# Fitting a minibinder to a deazaflavin-dependent oxidoreductase

The surface covered by this binder was a patch of strands, flanked by loops and short stretches of helix, where tryptophans mingled with polar and charged side chains. It belonged to a nitroreductase family deazaflavin-dependent oxidoreductase from an Acidimicrobiia bacterium. The binder had 69 residues and met the patch mainly with its second helix.

Target sequence: MDDATIDILKNTLTIDFSTIGAKSGKPSRIEIWAWWFEDRYLITGTPGPRHWMANIAKNPEVVVHVRDLDLPGRATVVDDREFRRRFFESRESAWYKTQVELDALVETAPMIEIAFESE

Starting binder: STADLTLSEISEEIQKTIRRIKRAIKDGSSEERLTFLVNTLQPYLLFYADRRERNKANGGAGDDDEAPQ

Computed backbone of the complex, before any changes:
Amino acid sequence: MDDATIDILKNTLTIDFSTIGAKSGKPSRIEIWAWWFEDRYLITGTPGPRHWMANIAKNPEVVVHVRDLDLPGRATVVDDREFRRRFFESRESAWYKTQVELDALVETAPMIEIAFESE
Amino acid sequence: STADLTLSEISEEIQKTIRRIKRAIKDGSSEERLTFLVNTLQPYLLFYADRRERNKANGGAGDDDEAPQ
């Protein structure tokens, strides 16, 4: 992935994110926050169930839509507690701590990482 | 330099978000939609502040940033 695309991802919080519906089998496209953190591309939320978590559990192939780009990738769950703590302790993610206590975010927040297709 | 483009890009995303909020109010959008848009401003402002600090450390490449009081 070229440097220009990385810069777009680093500086654009609000993206569209497409998953394959777990029950419908059809694309499901939503507007959501995504984060570049420690060279990983993350989607997360406050604790609770999410359709996109269920979708990627069944089909991990996803697309990130940002600016004029459609970036195919593969989603995996982030369960490393130390990494999750570093993310939720970061200055940029401060909004999450206004909603939920840090320990609950670290233990139970939905979090995935997206690995983009290499070319 | 990419530093100048970065601040401009984040500023444009903030302005887009503000325009989306105005449109959502006019259109009578759901509380969930409005809350998502309004909540988006805080992390974008932190992105902007972080990049602005990086630019000052790298020799102040940002154009015409207003000095704080």

All structures and binding effects described here were computed, and none was measured. Each step made substitutions in the best design so far, called the parent.

## Step 1: Positions 39, 47 and 50

After Asn39→Phe, Phe47→Val and Asp50→Gly, the binder was predicted to hold the target far more loosely than the parent did. In the parent's second helix, Asn39 lay against target Trp33 and Trp95, Phe47 covered target Leu13, Trp35 and Glu92, and Asp50 sat near that same glutamate. The variant had no reliable placement. Lost packing or a helix loosened by glycine could have contributed.

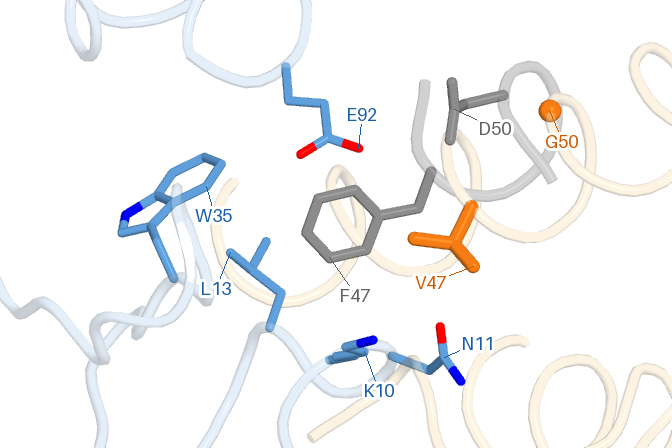
Binder Phe47→Val and Asp50→Gly near target Leu13, Trp35 and Glu92, with old side chains gray, new ones orange and target residues blue. Each close-up shows one of several predicted models, with close polar atoms joined by dashes; some don't hold up in repeat predictions, and the text doesn't count them.

## Step 2: Positions 20, 44 and 50

Once Arg20→Lys, Tyr44→Arg and Asp50→Tyr were introduced, the modelled interaction weakened sharply and its geometry became uncertain. Arg20, on the first helix, had formed a salt bridge with target Glu31. Tyr44 had rested on target Thr12 and Leu13 and hydrogen-bonded to the backbone of Leu13 and Thr14. Removing Asp50's negative charge from beside target Glu92 did not rescue the combination.

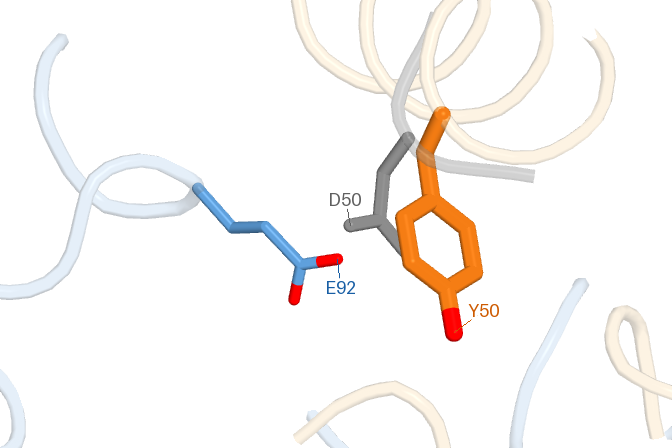
Binder Asp50→Tyr beside target Glu92.

## Step 3: Position 10

With Ile10→Thr, predicted affinity fell steeply. The isoleucine, on the first helix, had leaned against target Asn11. Threonine kept the branched shape but was smaller and more polar, and no dependable complex emerged.

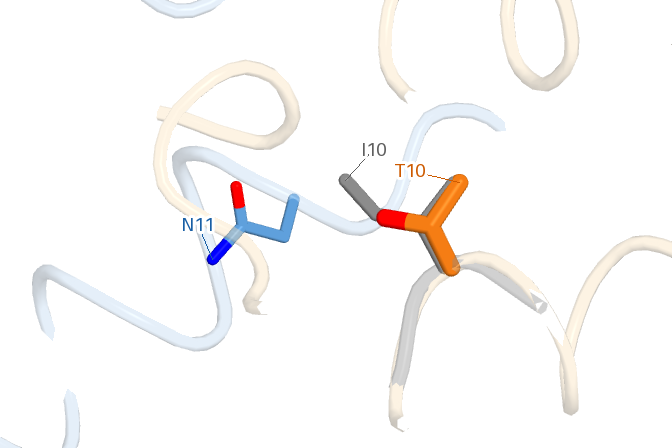
Binder Ile10→Thr beside target Asn11.

## Step 4: Position 10

Relative to the parent, Ile10→Asp seemed to strongly disfavor complex formation in the model. Aspartate could in principle have hydrogen-bonded to target Asn11, but the binder found no settled position. Both polar replacements had fared poorly, suggesting that hydrophobic bulk mattered here, either for the contact or for the binder's own fold.

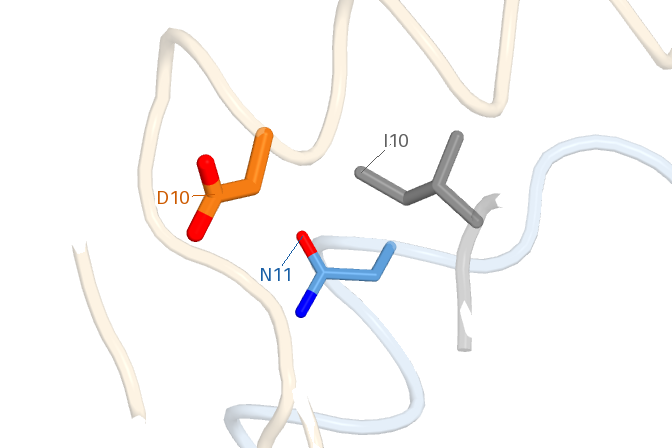
Binder Ile10→Asp next to target Asn11.

## Step 5: Position 33

After Arg33→Met, the binder's computed grip was much looser. From the second helix, Arg33 had supplied another salt bridge to target Glu31. Methionine offered length without charge or hydrogen-bond donors, which probably explained why the complex could no longer be placed with confidence.

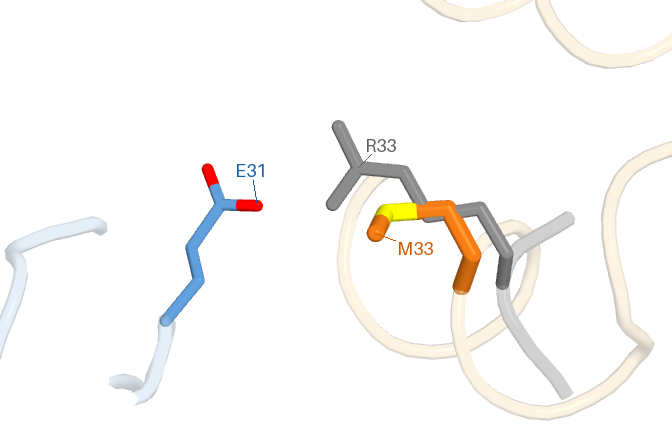
Binder Arg33→Met opposite target Glu31.

## Step 6: Position 40

Once Thr40→Trp was in place, the predicted interaction became far weaker. Thr40 had both nestled against target Trp33 and hydrogen-bonded to it. No credible arrangement remained, plausibly because the bulky indole neither fitted that space nor replaced the hydroxyl.

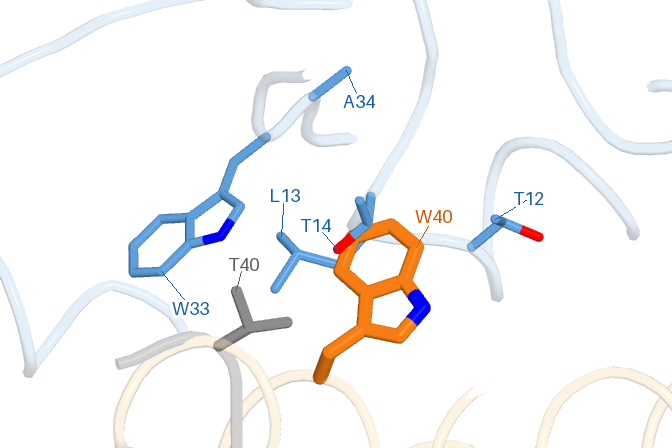
Binder Thr40→Trp near target Leu13, Thr14 and Trp33.

## Step 7: Position 42

With Gln42→Glu, affinity was expected to drop substantially, and the binding mode was left in doubt. Gln42 had lain against target Trp95. Glutamate has almost the same shape, so the likely cost was placing a negative charge against an aromatic ring.

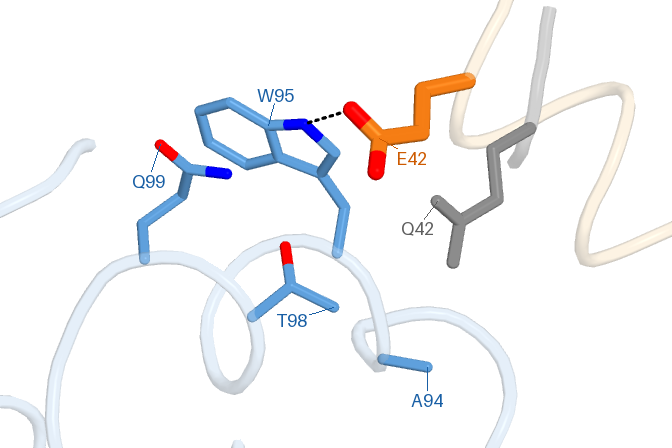
Binder Gln42→Glu near target Ala94, Trp95 and Thr98.

## Step 8: Positions 13, 40 and 46

Compared with the parent, Glu13→Asn, Thr40→Gly and Leu46→Tyr appeared to make the modelled complex much less favorable. Glu13 had only grazed target Asn11, Thr12 and Arg67, while Leu46 had pressed on target Arg91. Glycine removed the side chain that engaged target Trp33, but without a trustworthy structure the loss could not be assigned to one substitution.

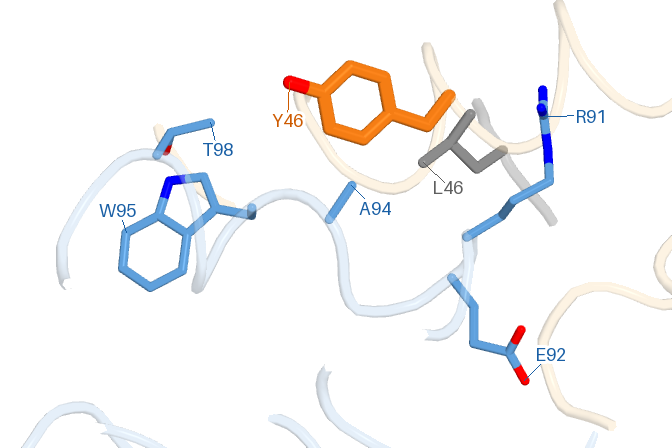
Binder Leu46→Tyr near target Arg91, Ala94 and Trp95.

## Step 9: Positions 20 and 49

After Arg20→Phe and Ala49→His, the predicted hold was far looser, with no clear docking position. Ala49 had made no consistent contact with the target. Phenylalanine could not reproduce Arg20's salt bridge to target Glu31, making it the likelier cause. The starting design remained the parent.

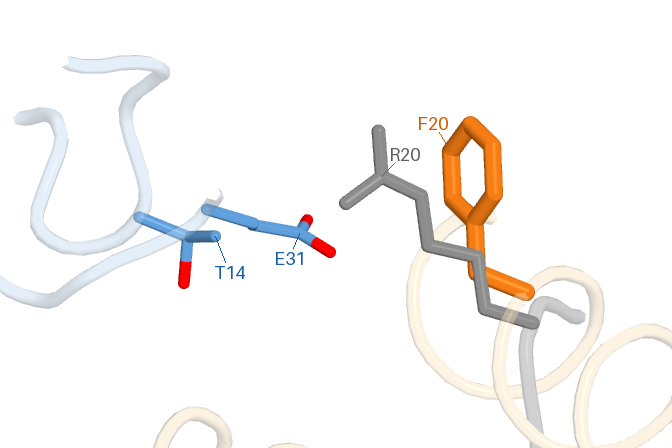
Binder Arg20→Phe near target Thr14 and Glu31.

## Step 10: Position 2

Once Thr2→Leu was introduced, the computed interaction strengthened greatly. Thr2, in the binder's N-terminal loop, had lacked a lasting contact. Leucine settled against target Asn11, Leu13 and Trp35, and its backbone hydrogen-bonded to the backbone of target Lys10. The larger nonpolar side chain apparently anchored the loop on a hydrophobic spot, positioning the main chain for that bond. This variant became the parent.

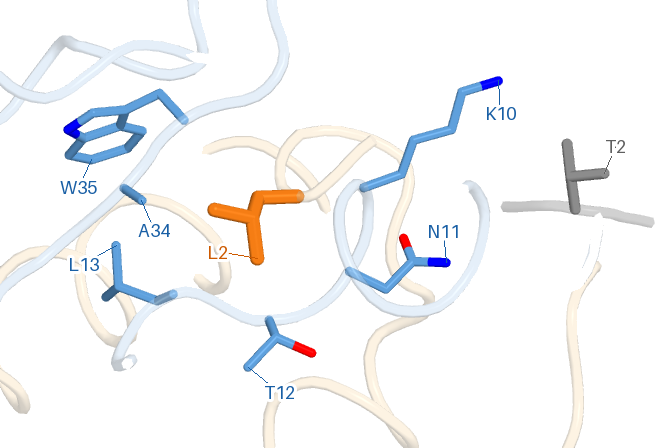
Binder Thr2→Leu among target Lys10, Asn11, Leu13 and Trp35.

## Step 11: Positions 3 and 31

With Ala3→Val and Glu31→Asp, predicted affinity increased. Valine touched target Arg91 and Glu92, as alanine had, perhaps covering more of their aliphatic stems. Binder position 31, in the second helix, made no regular target contact before or after. The contact partners were unchanged and did not reveal which substitution helped. Both were carried forward.

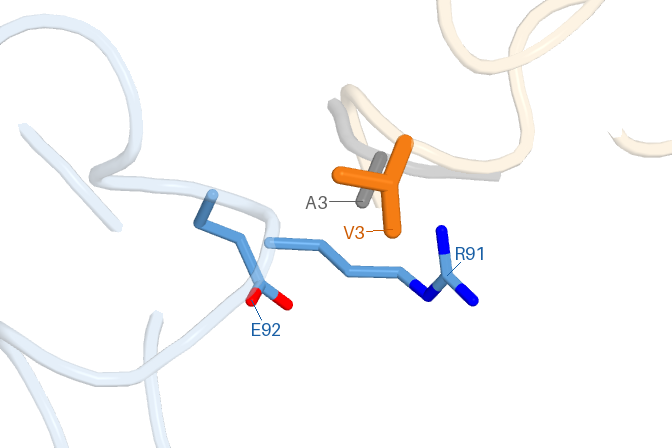
Binder Ala3→Val against target Arg91 and Glu92.

## Step 12: Positions 2, 36 and 50

Relative to the parent, Leu2→Phe, Phe36→Glu and Asp50→Gln seemed to heavily disfavor the computed complex, which lost its defined arrangement. Phe36 had spanned target Thr14, Glu31, Ile32 and Trp33, so glutamate traded a broad ring for a charge likely to repel Glu31. In this parent, Asp50 formed a salt bridge with target Arg91, which glutamine could not keep. Phenylalanine may also have crowded the Leu2 site.

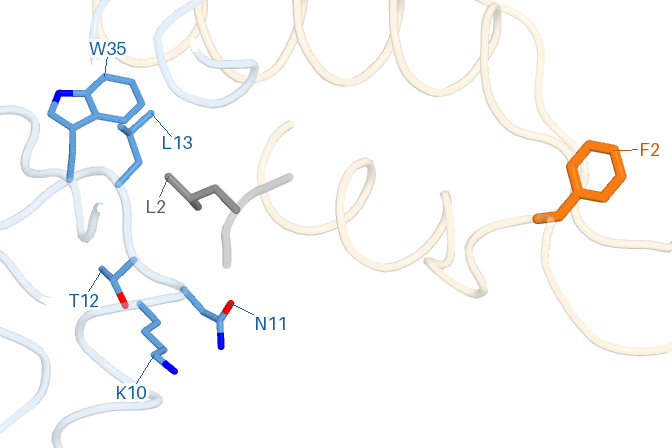
Binder Leu2→Phe near target Asn11, Leu13 and Trp35.

## Step 13: Position 20

After Arg20→Gly, the binder was modelled as holding far more loosely, with no convincing placement. This substitution isolated position 20. Losing the salt bridge to target Glu31 was a probable cause, although glycine could also have destabilized the first helix.

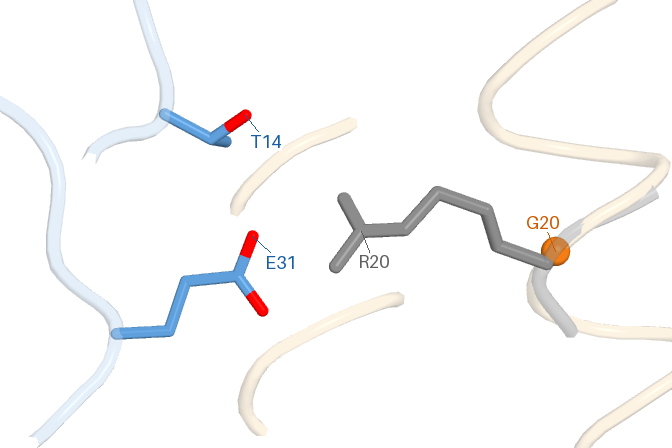
Binder Arg20→Gly near target Thr14 and Glu31.

## Step 14: Positions 3, 33 and 50

Once Val3→Lys, Arg33→His and Asp50→Glu were made, the predicted interaction weakened drastically and the structure of the complex became unclear. Lysine put a positive charge where valine had touched target Arg91 and Glu92. The short, mostly neutral histidine was a poor substitute in Arg33's bridge to target Glu31, while glutamate lengthened the partner of target Arg91. Their separate effects stayed unknown.

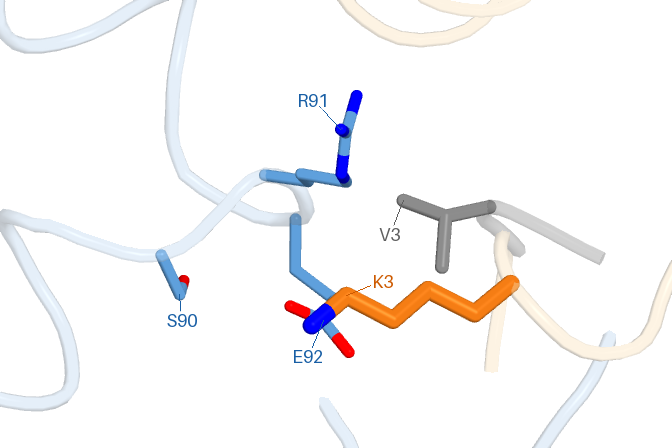
Binder Val3→Lys beside target Arg91 and Glu92.

## Step 15: Positions 33 and 36

With Arg33→Lys and Phe36→Tyr, expected affinity declined severely, and no firm binding mode was found. Both substitutions were conservative, and both bordered target Glu31. Lysine kept the charge but lacked arginine's reach and paired hydrogen bonds, while tyrosine added a hydroxyl to a ring already in close contact. Either could have disturbed the fit.

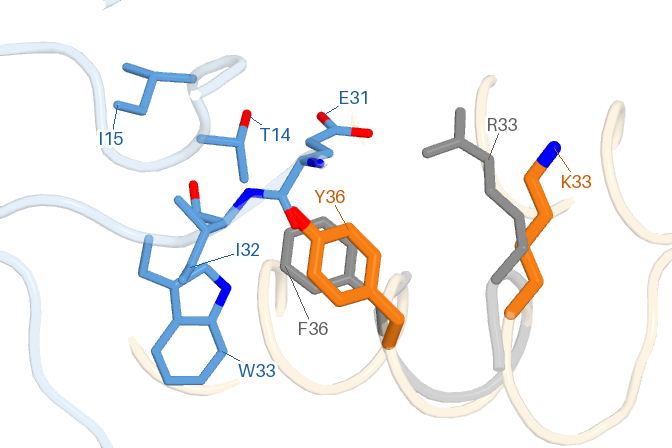
Binder Phe36→Tyr and Arg33→Lys near target Thr14, Glu31, Ile32 and Trp33.

## Step 16: Positions 43, 47 and 66

Compared with the parent, Pro43→Val, Phe47→Leu and Glu66→Ala seemed to favor complex formation in the prediction. Valine kept proline's contacts with target Leu13, Trp33 and Trp95, and restored a backbone NH that may have steadied the second helix. Leu47 still touched target Glu92 but gave up the contact with Trp35. Position 66, in the binder's tail, had no stable target contact either way.

Nearby, binder Asn39 gained packing against target Trp95, and binder Thr40 lost it against target Thr14. No substitution could be credited alone, and all three were kept.

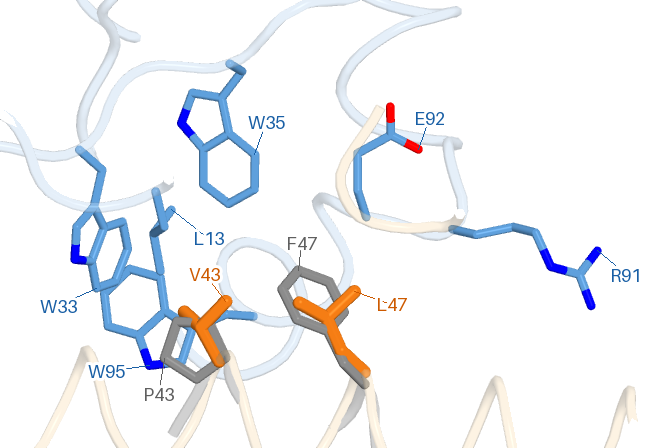
Binder Pro43→Val and Phe47→Leu near target Leu13, Trp33, Trp35, Glu92 and Trp95.

## The best design

The design from step 16 was the best overall, combining Thr2→Leu, Ala3→Val, Glu31→Asp, Pro43→Val, Phe47→Leu and Glu66→Ala. It was predicted to bind far better than the starting design, through a confidently modelled interface.

Final binder: SLVDLTLSEISEEIQKTIRRIKRAIKDGSSDERLTFLVNTLQVYLLLYADRRERNKANGGAGDDDAAPQ

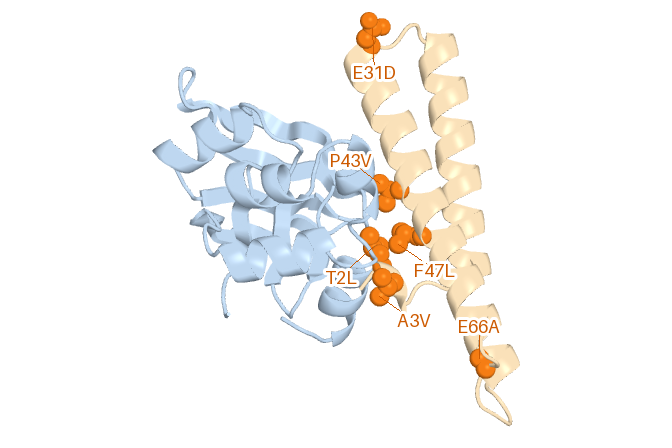
The final complex, with the target pale blue, the binder pale orange and side chains that differ from the start shown as orange spheres.

## What this target wants from a binder

The predictions favored leucine at binder position 2, anchoring the N-terminal loop on target Asn11, Leu13 and Trp35. They also favored arginines at binder positions 20 and 33, both paired with target Glu31. Along the second helix, the preferred design placed Phe36 over the target's strands, a small hydrogen-bonding Thr40 at target Trp33, and a neutral Gln42 that both packed against and hydrogen-bonded to target Trp95.

Binder Asn39, Tyr44 and Leu46 added packing, and Asp50 paired with target Arg91, though none was tested alone. Aliphatic side chains at binder positions 3, 43 and 47 suited the best design, but were likewise supported only in combinations.

The clearest things to avoid, according to the predictions, were removing either arginine, putting a bulky ring at position 40 and introducing a negative charge at position 42. Small polar residues at position 10 were also disfavored in the starting design, although Ile10 was not among the final design's main contacts.